Biochemist: The target is a TraR/DksA family transcriptional regulator from Pseudomonas: MTPQQLIDQPDDQYMGPEQTSFFRDLLLSQRRDAIARIETLRGDMAGLEKAADEVDVALNEQERQGLLSGIDRENQNLRDIKLALDAIDSDEYGWCAETGEKIGLPRLLSNPRSLLTVEAKQRRETQARHQRAA

The starting antibody Fv is: VH: QVQLVQSGAEVKKPGASVKVSCKASGYLFIFSNYNWVRQAPRQGLEWMGMISPLEGETRYAQKFKDRVTMTRDTSTSTVYMELSSLRSEDTAVYYCARMHRPGPGPPKGAYWGQGTLVTVSS VL: DIVMTQTPLSLSVTPGQPASISCRSSESLLHFDGENDLYWYLHKPGQPPQLLIYLASNRASGVPDRFSGSGSGTDFTLKISRVEAEDVGVYYCMQLVKEPLTFGGGTKVEIK

Predicted starting complex, target first:
């Protein structure tokens, strides 16, 4: 099934078996890609650890911290993917965790790890600004 | 099977704090908002606030906002309500509840913990 | 805050007779999707509150068909077509339109 075929389905088939299977496969593909990126980042870090001189060691530590940050980001992606896959298994996927409203296929196609609507995310950002200003 | 299991009864002196726990099981913890509702003897039900465990966001009733703190631990699927500066009028049964507005998505039941009696006496 | 007013405060009912409980809100409970965000609970001593009716008129799972809800906007009614002994307790209406979530004052139903 293509993304366009998925969007063309009737609204009453939202998160039916075909759509949940599509997003499961997409999430599993993203999980494989995230794991591969972590392996690459760890390999790059191992290459840095072989530096021989004092200047190279300082530059390598700066680069090492950047690689660790990348690994942390990918591990967060993996946690988010797991939550989304768990949501599929429990029939919660595609519905906002806070409000129960549809997240919608366009948002899920661009970011299948989404667990909140755009509106719910925006309300949180506005509320956080008001609390800090007070 | 969806369950909300609360910590046991507590007896406290005025001025103390109490922390009540509510452990969720049988469903995805993060796909619910957890409300705290209390009932004093011979009184009605009173909403205290809620926590959304996905990012830990809380909203408190104005009456309690200076004395209540709600937290969660996603690793144990548990929410907590702590009430400080206790008074005798805080004697009540405290409930955690999963309440959500039903929508077009999968139906979710309303679930309440068994309640926790907190007695405040000198 | 949305004020929820229940009447009567108590009912004493002969078994098998009907009962009717009114709930009035200070603001409309109509949500943008066309549903009324009004809920009916039964609270029996020693038990947590039990959901009976959601979105004004829908029976929760396992709730007998002698319970029915109706109304819209600011005026809502819970009806029990034939009161049975297990229906004894305090009935509350509740709104989920906006925070703070608020309950009616309760209606105690007893058997004569």
């Amino acid at each position: 099934m293509t993304p366009q075929q998925l969007i063309d389905q009737p609204d009453d088939q939202y998160m039916g078996p075909e759509q949940t299977s599509f997003f499961r496969d997409l999430l599993l593909s993203q999980r494989r890609d995230a794991i591969a990126r972590i392996e690459t980042l760890r390999g790059d870090m191992a290459g840095l650890e072989k530096a021989a001189d004092e200047v190279d060691v300082a530059l390598n530590e700066q680069e090492r911290q950047g690689l660790l940050s990348g690994i942390d980001r990918e591990n967060q992606n993996l946690r988010d993917i797991k939550l989304a896959l768990d949501a599929i298994d429990s029939d919660e996927y595609g519905w906002c965790a806070e409000t129960g409203e549809k997240i919608g296929l366009p948002r899920l196609l661009s970011n299948p790890r989404s667990l909140l609507t755009v509106e719910a995310k925006q309300r949180r950002e506005t509320q956080a600004r008001h609390q800090r200003a007070a | 099977q969806v369950q909300l299991v609360q910590s046991g009864a507590e007896v406290k002196k005025p001025g103390a704090s109490v922390k009540v726990s509510c452990k969720a099981s049988g469903y995805l913890f993060i796909f619910s908002n957890y409300n705290w509702v209390r009932q004093a003897p011979r009184q009605g039900l009173e909403w205290m606030g809620m926590i959304s465990p996905l990012e830990g966001e809380t909203r408190y009733a104005q009456k309690f906002k200076d004395r209540v703190t709600m937290t969660r631990d996603t690793s144990t699927s548990t929410v907590y309500m702590e009430l400080s500066s206790l008074r005798s009028e805080d004697t009540a049964v405290y409930y955690c509840a999963r309440m959500h507005r039903p929508g077009p998505g999968p139906p979710k039941g309303a679930y309440w913990g068994q309640g926790t009696l907190v007695t405040v006496s000198s | 805050d949305i004020v929820m007013t229940q009447t009567p405060l108590s009912l004493s009912v002969t078994p098998g007779q009907p009962a009717s409980i009114s709930c009035r809100s200070s603001e409309s409970l109509l949500h943008f999707d066309g549903e009324n965000d009004l809920y009916w609970y039964l609270h029996k001593p020693g038990q947590p509150p039990q959901l009976l009716i959601y979105l004004a008129s829908n029976r929760a799972s396992g709730v007998p068909d002698r319970f029915s809800g109706s109304g819209s906007g600011t005026d809502f009614t819970l009806k029990i077509s034939r009161v049975e002994a297990e229906d004894v307790g305090v009935y509350y209406c509740m709104q989920l339109v906006k925070e703070p979530l608020t309950f009616g004052g309760g209606t105690k139903v007893e058997i004569k």

All structures and binding outcomes here are computed predictions, not laboratory measurements.

Numbering sequentially along each chain, with H: for heavy, L: for light and no prefix for the target, what do H:S52→L and H:E57→Y do?

Structural biologist: Together they score above the start, and both carry forward. In CDR-H2, position H:52 trades a hydrogen bond to R124 for packing against A97 and E98. H:E57 pairs with R124 but lies near the similarly charged E98. Tyrosine gives up both attraction and repulsion, rests against R124 and Q127, and hydrogen-bonds to Q127. Elsewhere, H:R59 gains a salt bridge to E98 and some CDR-H1 contacts shift. Neither substitution can be credited alone.

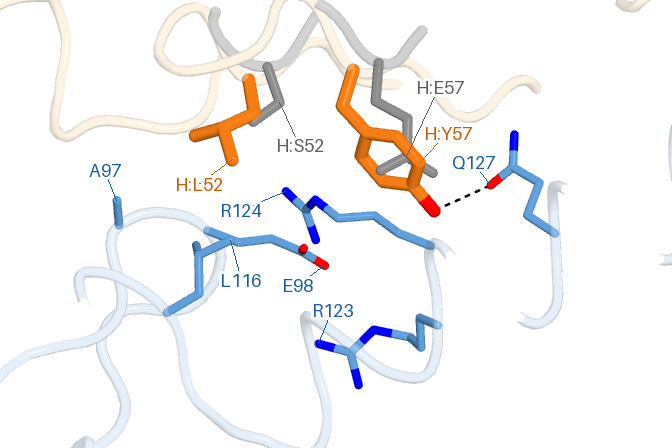
H:S52→L and H:E57→Y near A97, E98, R124 and Q127, with old side chains gray, new ones orange and target residues blue. The close-ups each come from a single predicted structure, whose polar contacts are dashed; only those that persist from model to model count as bonds in the text.

Biochemist: What about H:L54→D?

Structural biologist: It scores far below the best design so far. The leucine lies against L115 and L116, while the variant cannot be placed reliably. Burying a charge against those hydrophobic side chains is probably costly.

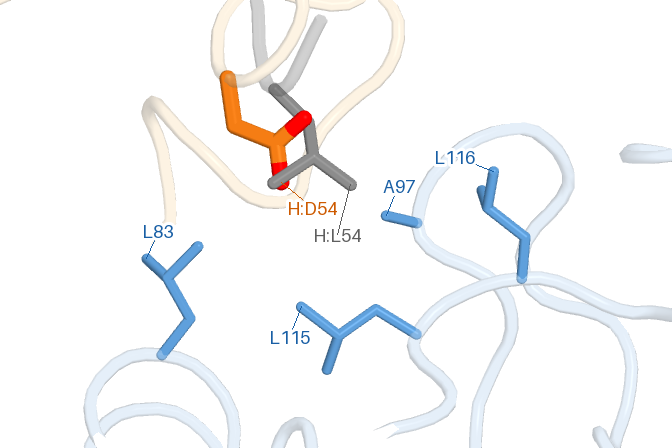
H:L54→D overlaid on the earlier design, near L83, L115 and L116.

Biochemist: And H:R98→Y with H:P106→I, in CDR-H3?

Structural biologist: That pair is predicted to bind far worse. The original residues only graze E92 and D91, respectively, and the variant has no dependable bound arrangement, so contacts don't explain the drop.

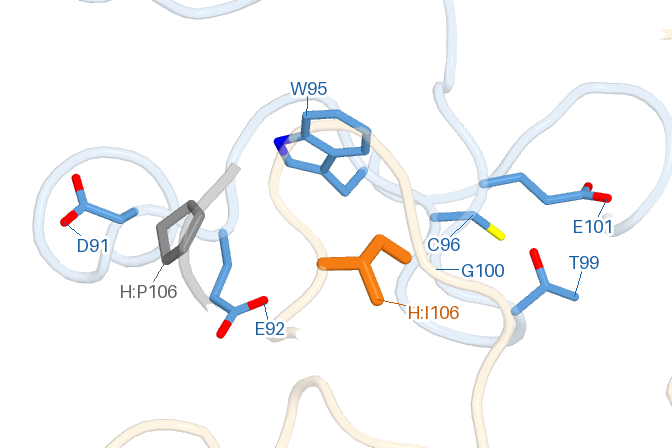
H:P106→I overlaid on the earlier design, near D91, E92 and W95.

Biochemist: How does H:P106→R fare alone?

Structural biologist: It scores above the best design so far and is kept. Where proline just brushes D91, arginine forms a salt bridge with E92 and lies against W95. Its length and positive charge seem suited to this acidic, aromatic patch, although H:R101 loses its packing against E101.

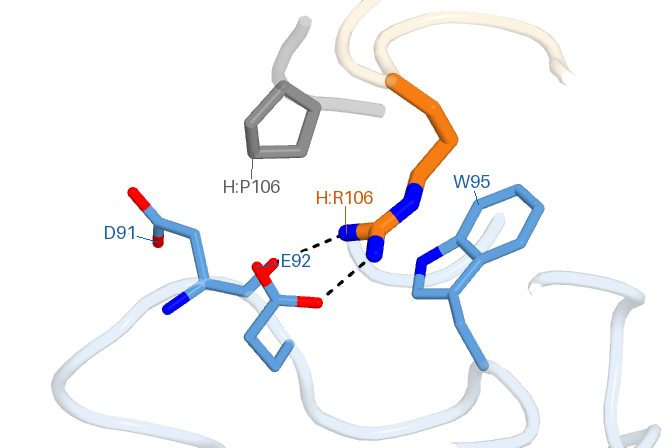
H:P106→R beside D91, E92 and W95.

Biochemist: What happens with H:L52→R and H:E55→W?

Structural biologist: This round scores far below the best design so far. No trustworthy complex emerges. The pair removes both the leucine against A97 and E98 and the acid paired with R124, and either loss could be responsible.

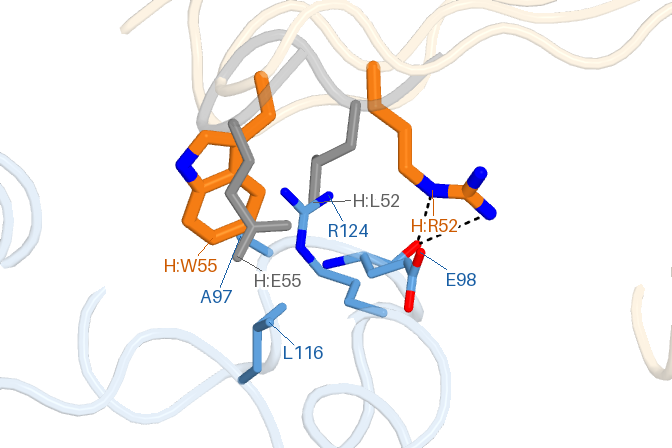
H:L52→R and H:E55→W near A97, E98, L116 and R124.

Biochemist: And H:E55→V with H:R106→I?

Structural biologist: They are predicted to bind far worse. Valine still touches R124 but cannot pair with its charge, and isoleucine loses E92 and W95. Salt bridges vanish at both sites, so their effects can't be separated.

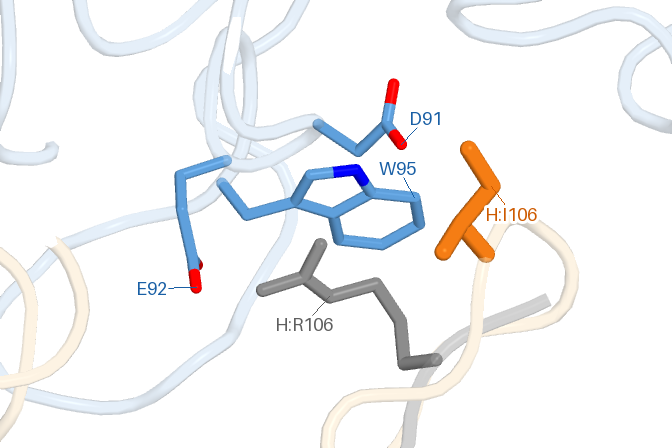
H:R106→I beside D91, E92 and W95.

Biochemist: What does H:G109→K do?

Structural biologist: It scores far below the best design so far. Neither residue makes lasting contact with the target, so the interface offers no explanation. Perhaps CDR-H3 needs glycine's small size or backbone freedom.

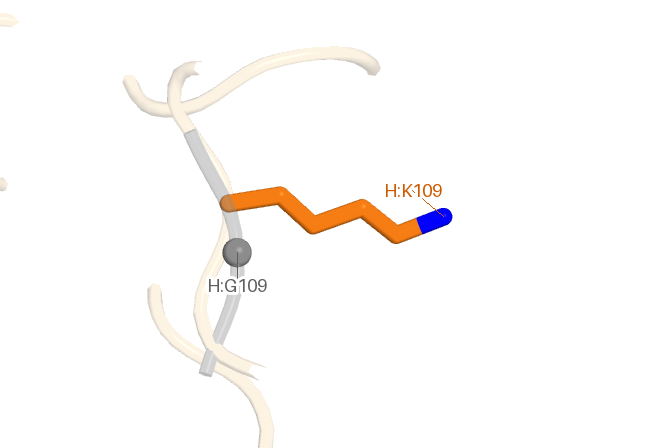
H:G109→K, with no target residue near enough to show.

Biochemist: How about H:H100→L?

Structural biologist: It scores about level, so histidine stays. Leucine keeps the packing against T99 and G100 but loses contact with A97, including a hydrogen bond to its backbone. That bond appears dispensable, or its loss is offset.

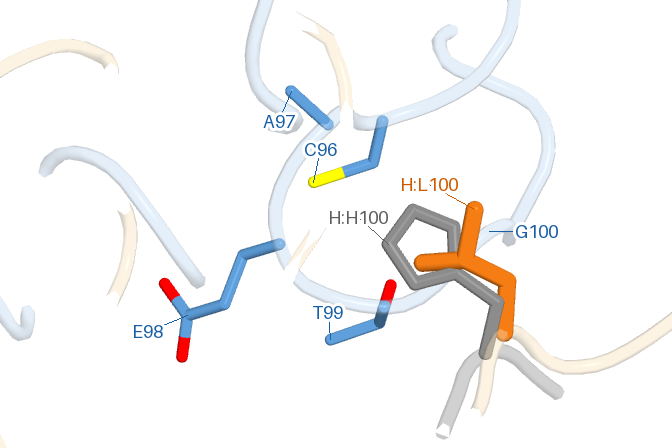
H:H100→L beside A97, T99 and G100.

Biochemist: And H:N33→R, in CDR-H1?

Structural biologist: The variant is predicted to bind far worse. Asparagine hydrogen-bonds to the backbone of E98, whereas with arginine the antibody's placement is uncertain. A long side chain may not fit so near the target's backbone, even beside an acidic residue.

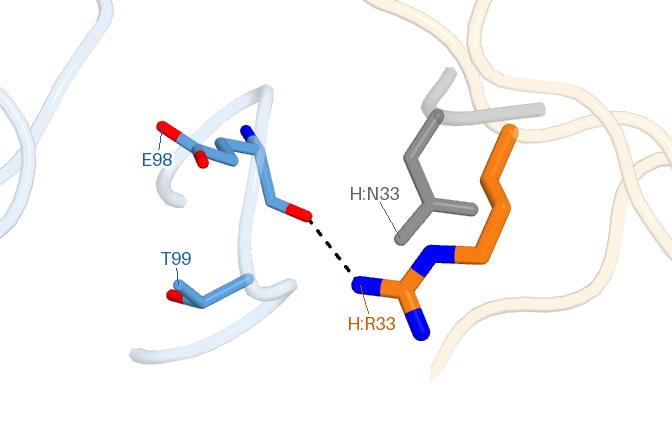
H:N33→R beside E98 and T99.

Biochemist: What comes of H:E55→D?

Structural biologist: It is predicted to bind better and becomes the best design so far. Aspartate retains the salt bridge to R124 without glutamate's packing against it. The shorter side chain may position the charge better, or sacrifice less flexibility on binding.

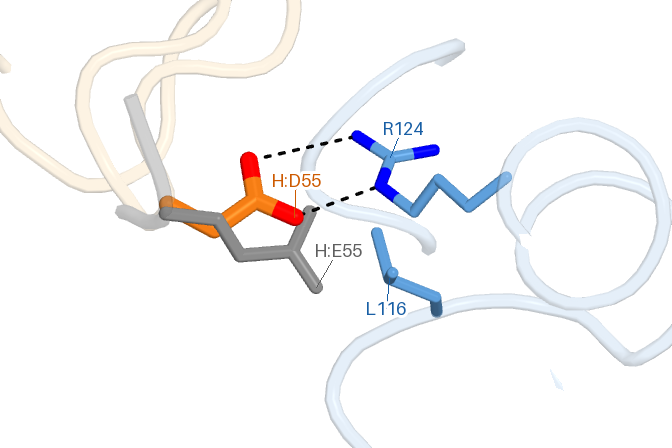
H:E55→D beside L116 and R124.

Biochemist: And H:L28→Y?

Structural biologist: Predicted binding is essentially unchanged, and leucine remains. Both residues rest against E92, and the larger ring finds no new partner.

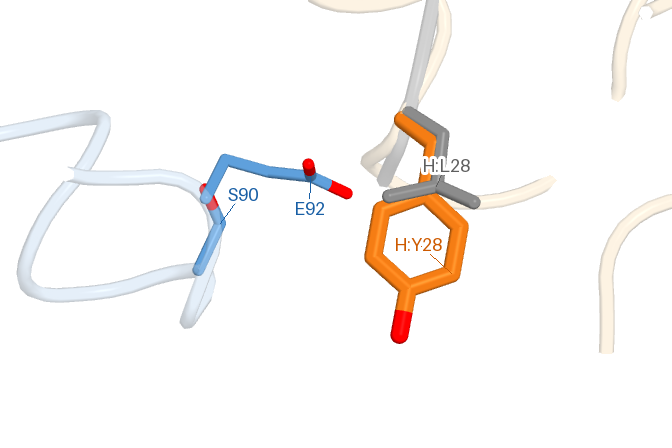
H:L28→Y beside S90 and E92.

Biochemist: How does H:D55→N compare?

Structural biologist: It scores far below the best design so far. Asparagine has nearly aspartate's shape but no charge, and the salt bridge gives way to glancing contacts with L116 and R124. A new bridge from H:K108 to E92 doesn't compensate. This round strongly suggests that the negative charge matters.

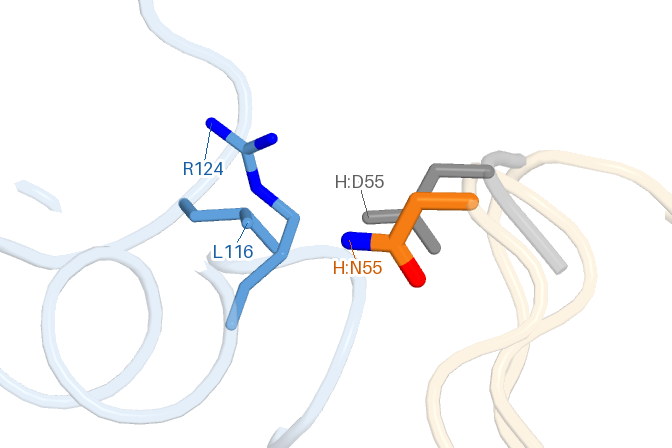
H:D55→N beside L116 and R124.

Biochemist: What about H:L54→W?

Structural biologist: Tryptophan is predicted to bind far worse. Leucine now sits against L83 and L115, and tryptophan adds A97 and L116. However, H:L52 loses its packing against A97, H:Y57 loses its packing against Q127, and L:E99 approaches the target's similarly charged E98. The bulky ring probably disturbs the surrounding fit.

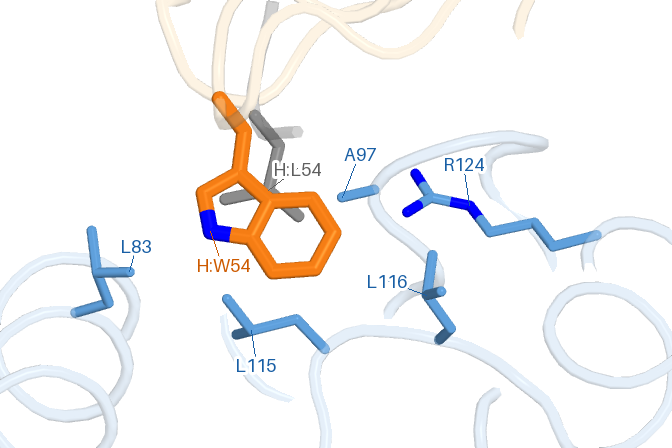
H:L54→W among L83, A97, L115 and L116.

Biochemist: And H:Y57→I?

Structural biologist: It scores about even with the best design so far, which keeps tyrosine. Isoleucine still lies against R124 and Q127 but lacks the hydrogen bond to Q127, suggesting that bond adds little.

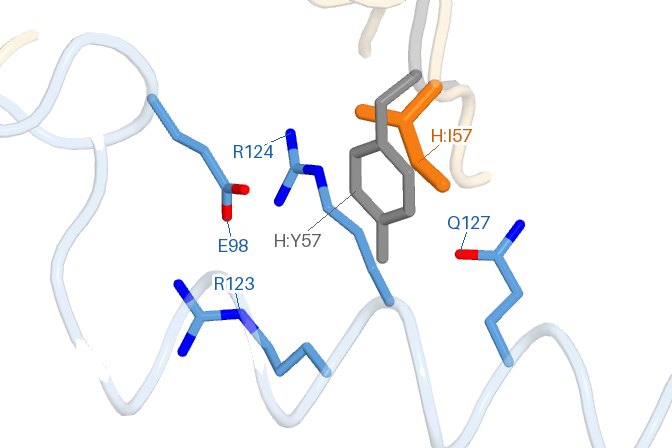
H:Y57→I near E98, R124 and Q127.

Biochemist: What does H:S32→L do?

Structural biologist: It scores below the best design so far. Serine skims A97, and leucine only skims E92 and A97. Although H:L54 and H:Y57 gain some packing, H:H100 loses T99 and G100, and H:Y57 loses its hydrogen bond. The extra bulk may act indirectly by shifting neighbouring loops.

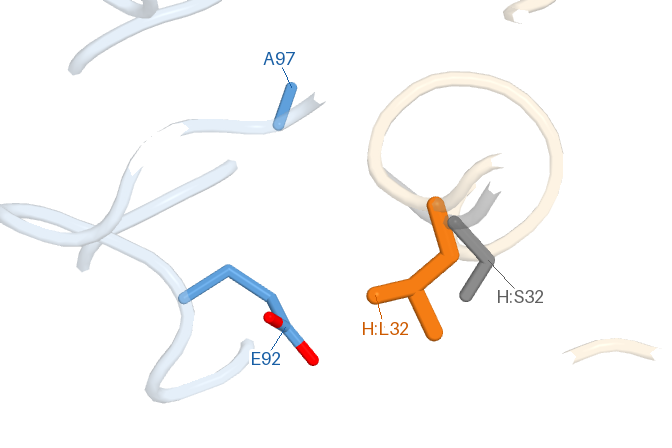
H:S32→L near E92 and A97.

Biochemist: How about H:Y57→A?

Structural biologist: Alanine is predicted to bind about equally well, and isn't adopted. It still touches R124 but loses Q127, and L:H31 loses its hydrogen bond to E101. Since the ring seems unnecessary, the first round's gain may owe more to removing glutamate or adding H:L52.

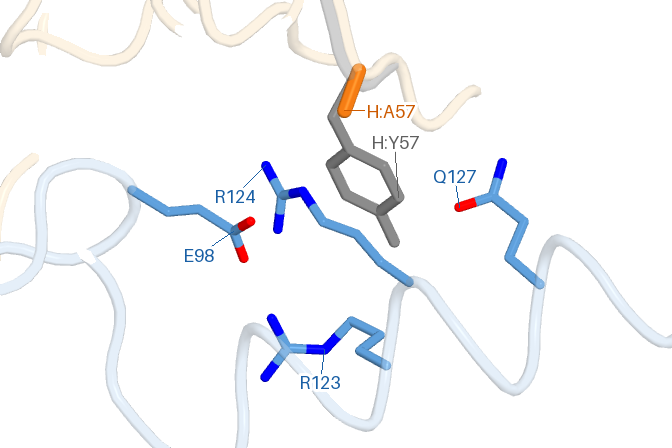
H:Y57→A near E98, R124 and Q127.

Biochemist: And H:L54→Y?

Structural biologist: That scores below the best design so far. Tyrosine keeps L83 and L115 and adds L116, while H:Y57 loses its hydrogen bond to Q127. That bond seems expendable, so a poorer fit of the larger, more polar ring is the likelier cause.

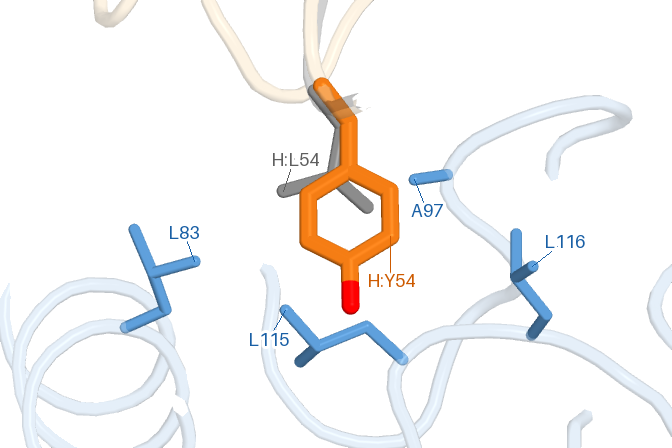
H:L54→Y among L83, A97, L115 and L116.

Biochemist: Which design is best overall?

Structural biologist: The one carrying H:S52→L, H:E55→D, H:E57→Y and H:P106→R. It scores far above the start, and its interface is predicted with moderate confidence. Its sequence is: VH: QVQLVQSGAEVKKPGASVKVSCKASGYLFIFSNYNWVRQAPRQGLEWMGMILPLDGYTRYAQKFKDRVTMTRDTSTSTVYMELSSLRSEDTAVYYCARMHRPGPGRPKGAYWGQGTLVTVSS VL: DIVMTQTPLSLSVTPGQPASISCRSSESLLHFDGENDLYWYLHKPGQPPQLLIYLASNRASGVPDRFSGSGSGTDFTLKISRVEAEDVGVYYCMQLVKEPLTFGGGTKVEIK

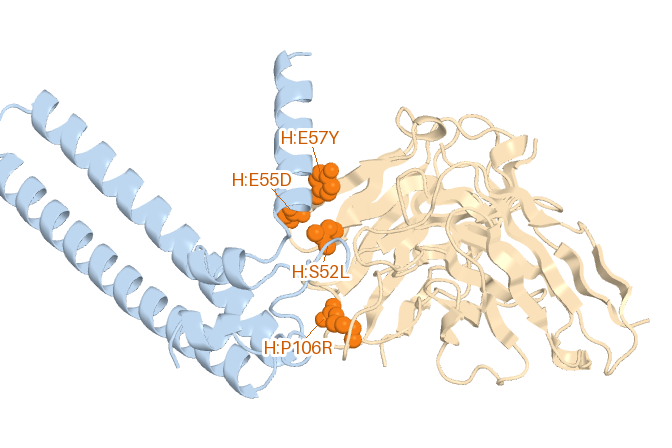
The whole final complex, with the target pale blue, the binder pale orange and side chains that differ from the start as orange spheres.

Biochemist: What does this target want from a binder?

Structural biologist: The predictions favor matched charges around a snug hydrophobic contact: an acid at H:55 facing R124, preferably aspartate; arginine at H:106 against D91, E92 and W95; and leucine at H:54 against L83 and L115. They also favor keeping H:N33 at the backbone of E98. H:F31 and H:L52 supply further packing, though neither is varied alone. Positions H:28, H:57 and H:100 tolerate the uncharged replacements tried.

They argue against neutralizing H:55, putting an acid or a large ring at H:54, and introducing bulky residues at H:32, H:33 or H:109. Extra contacts from a bigger side chain do not by themselves improve predicted binding.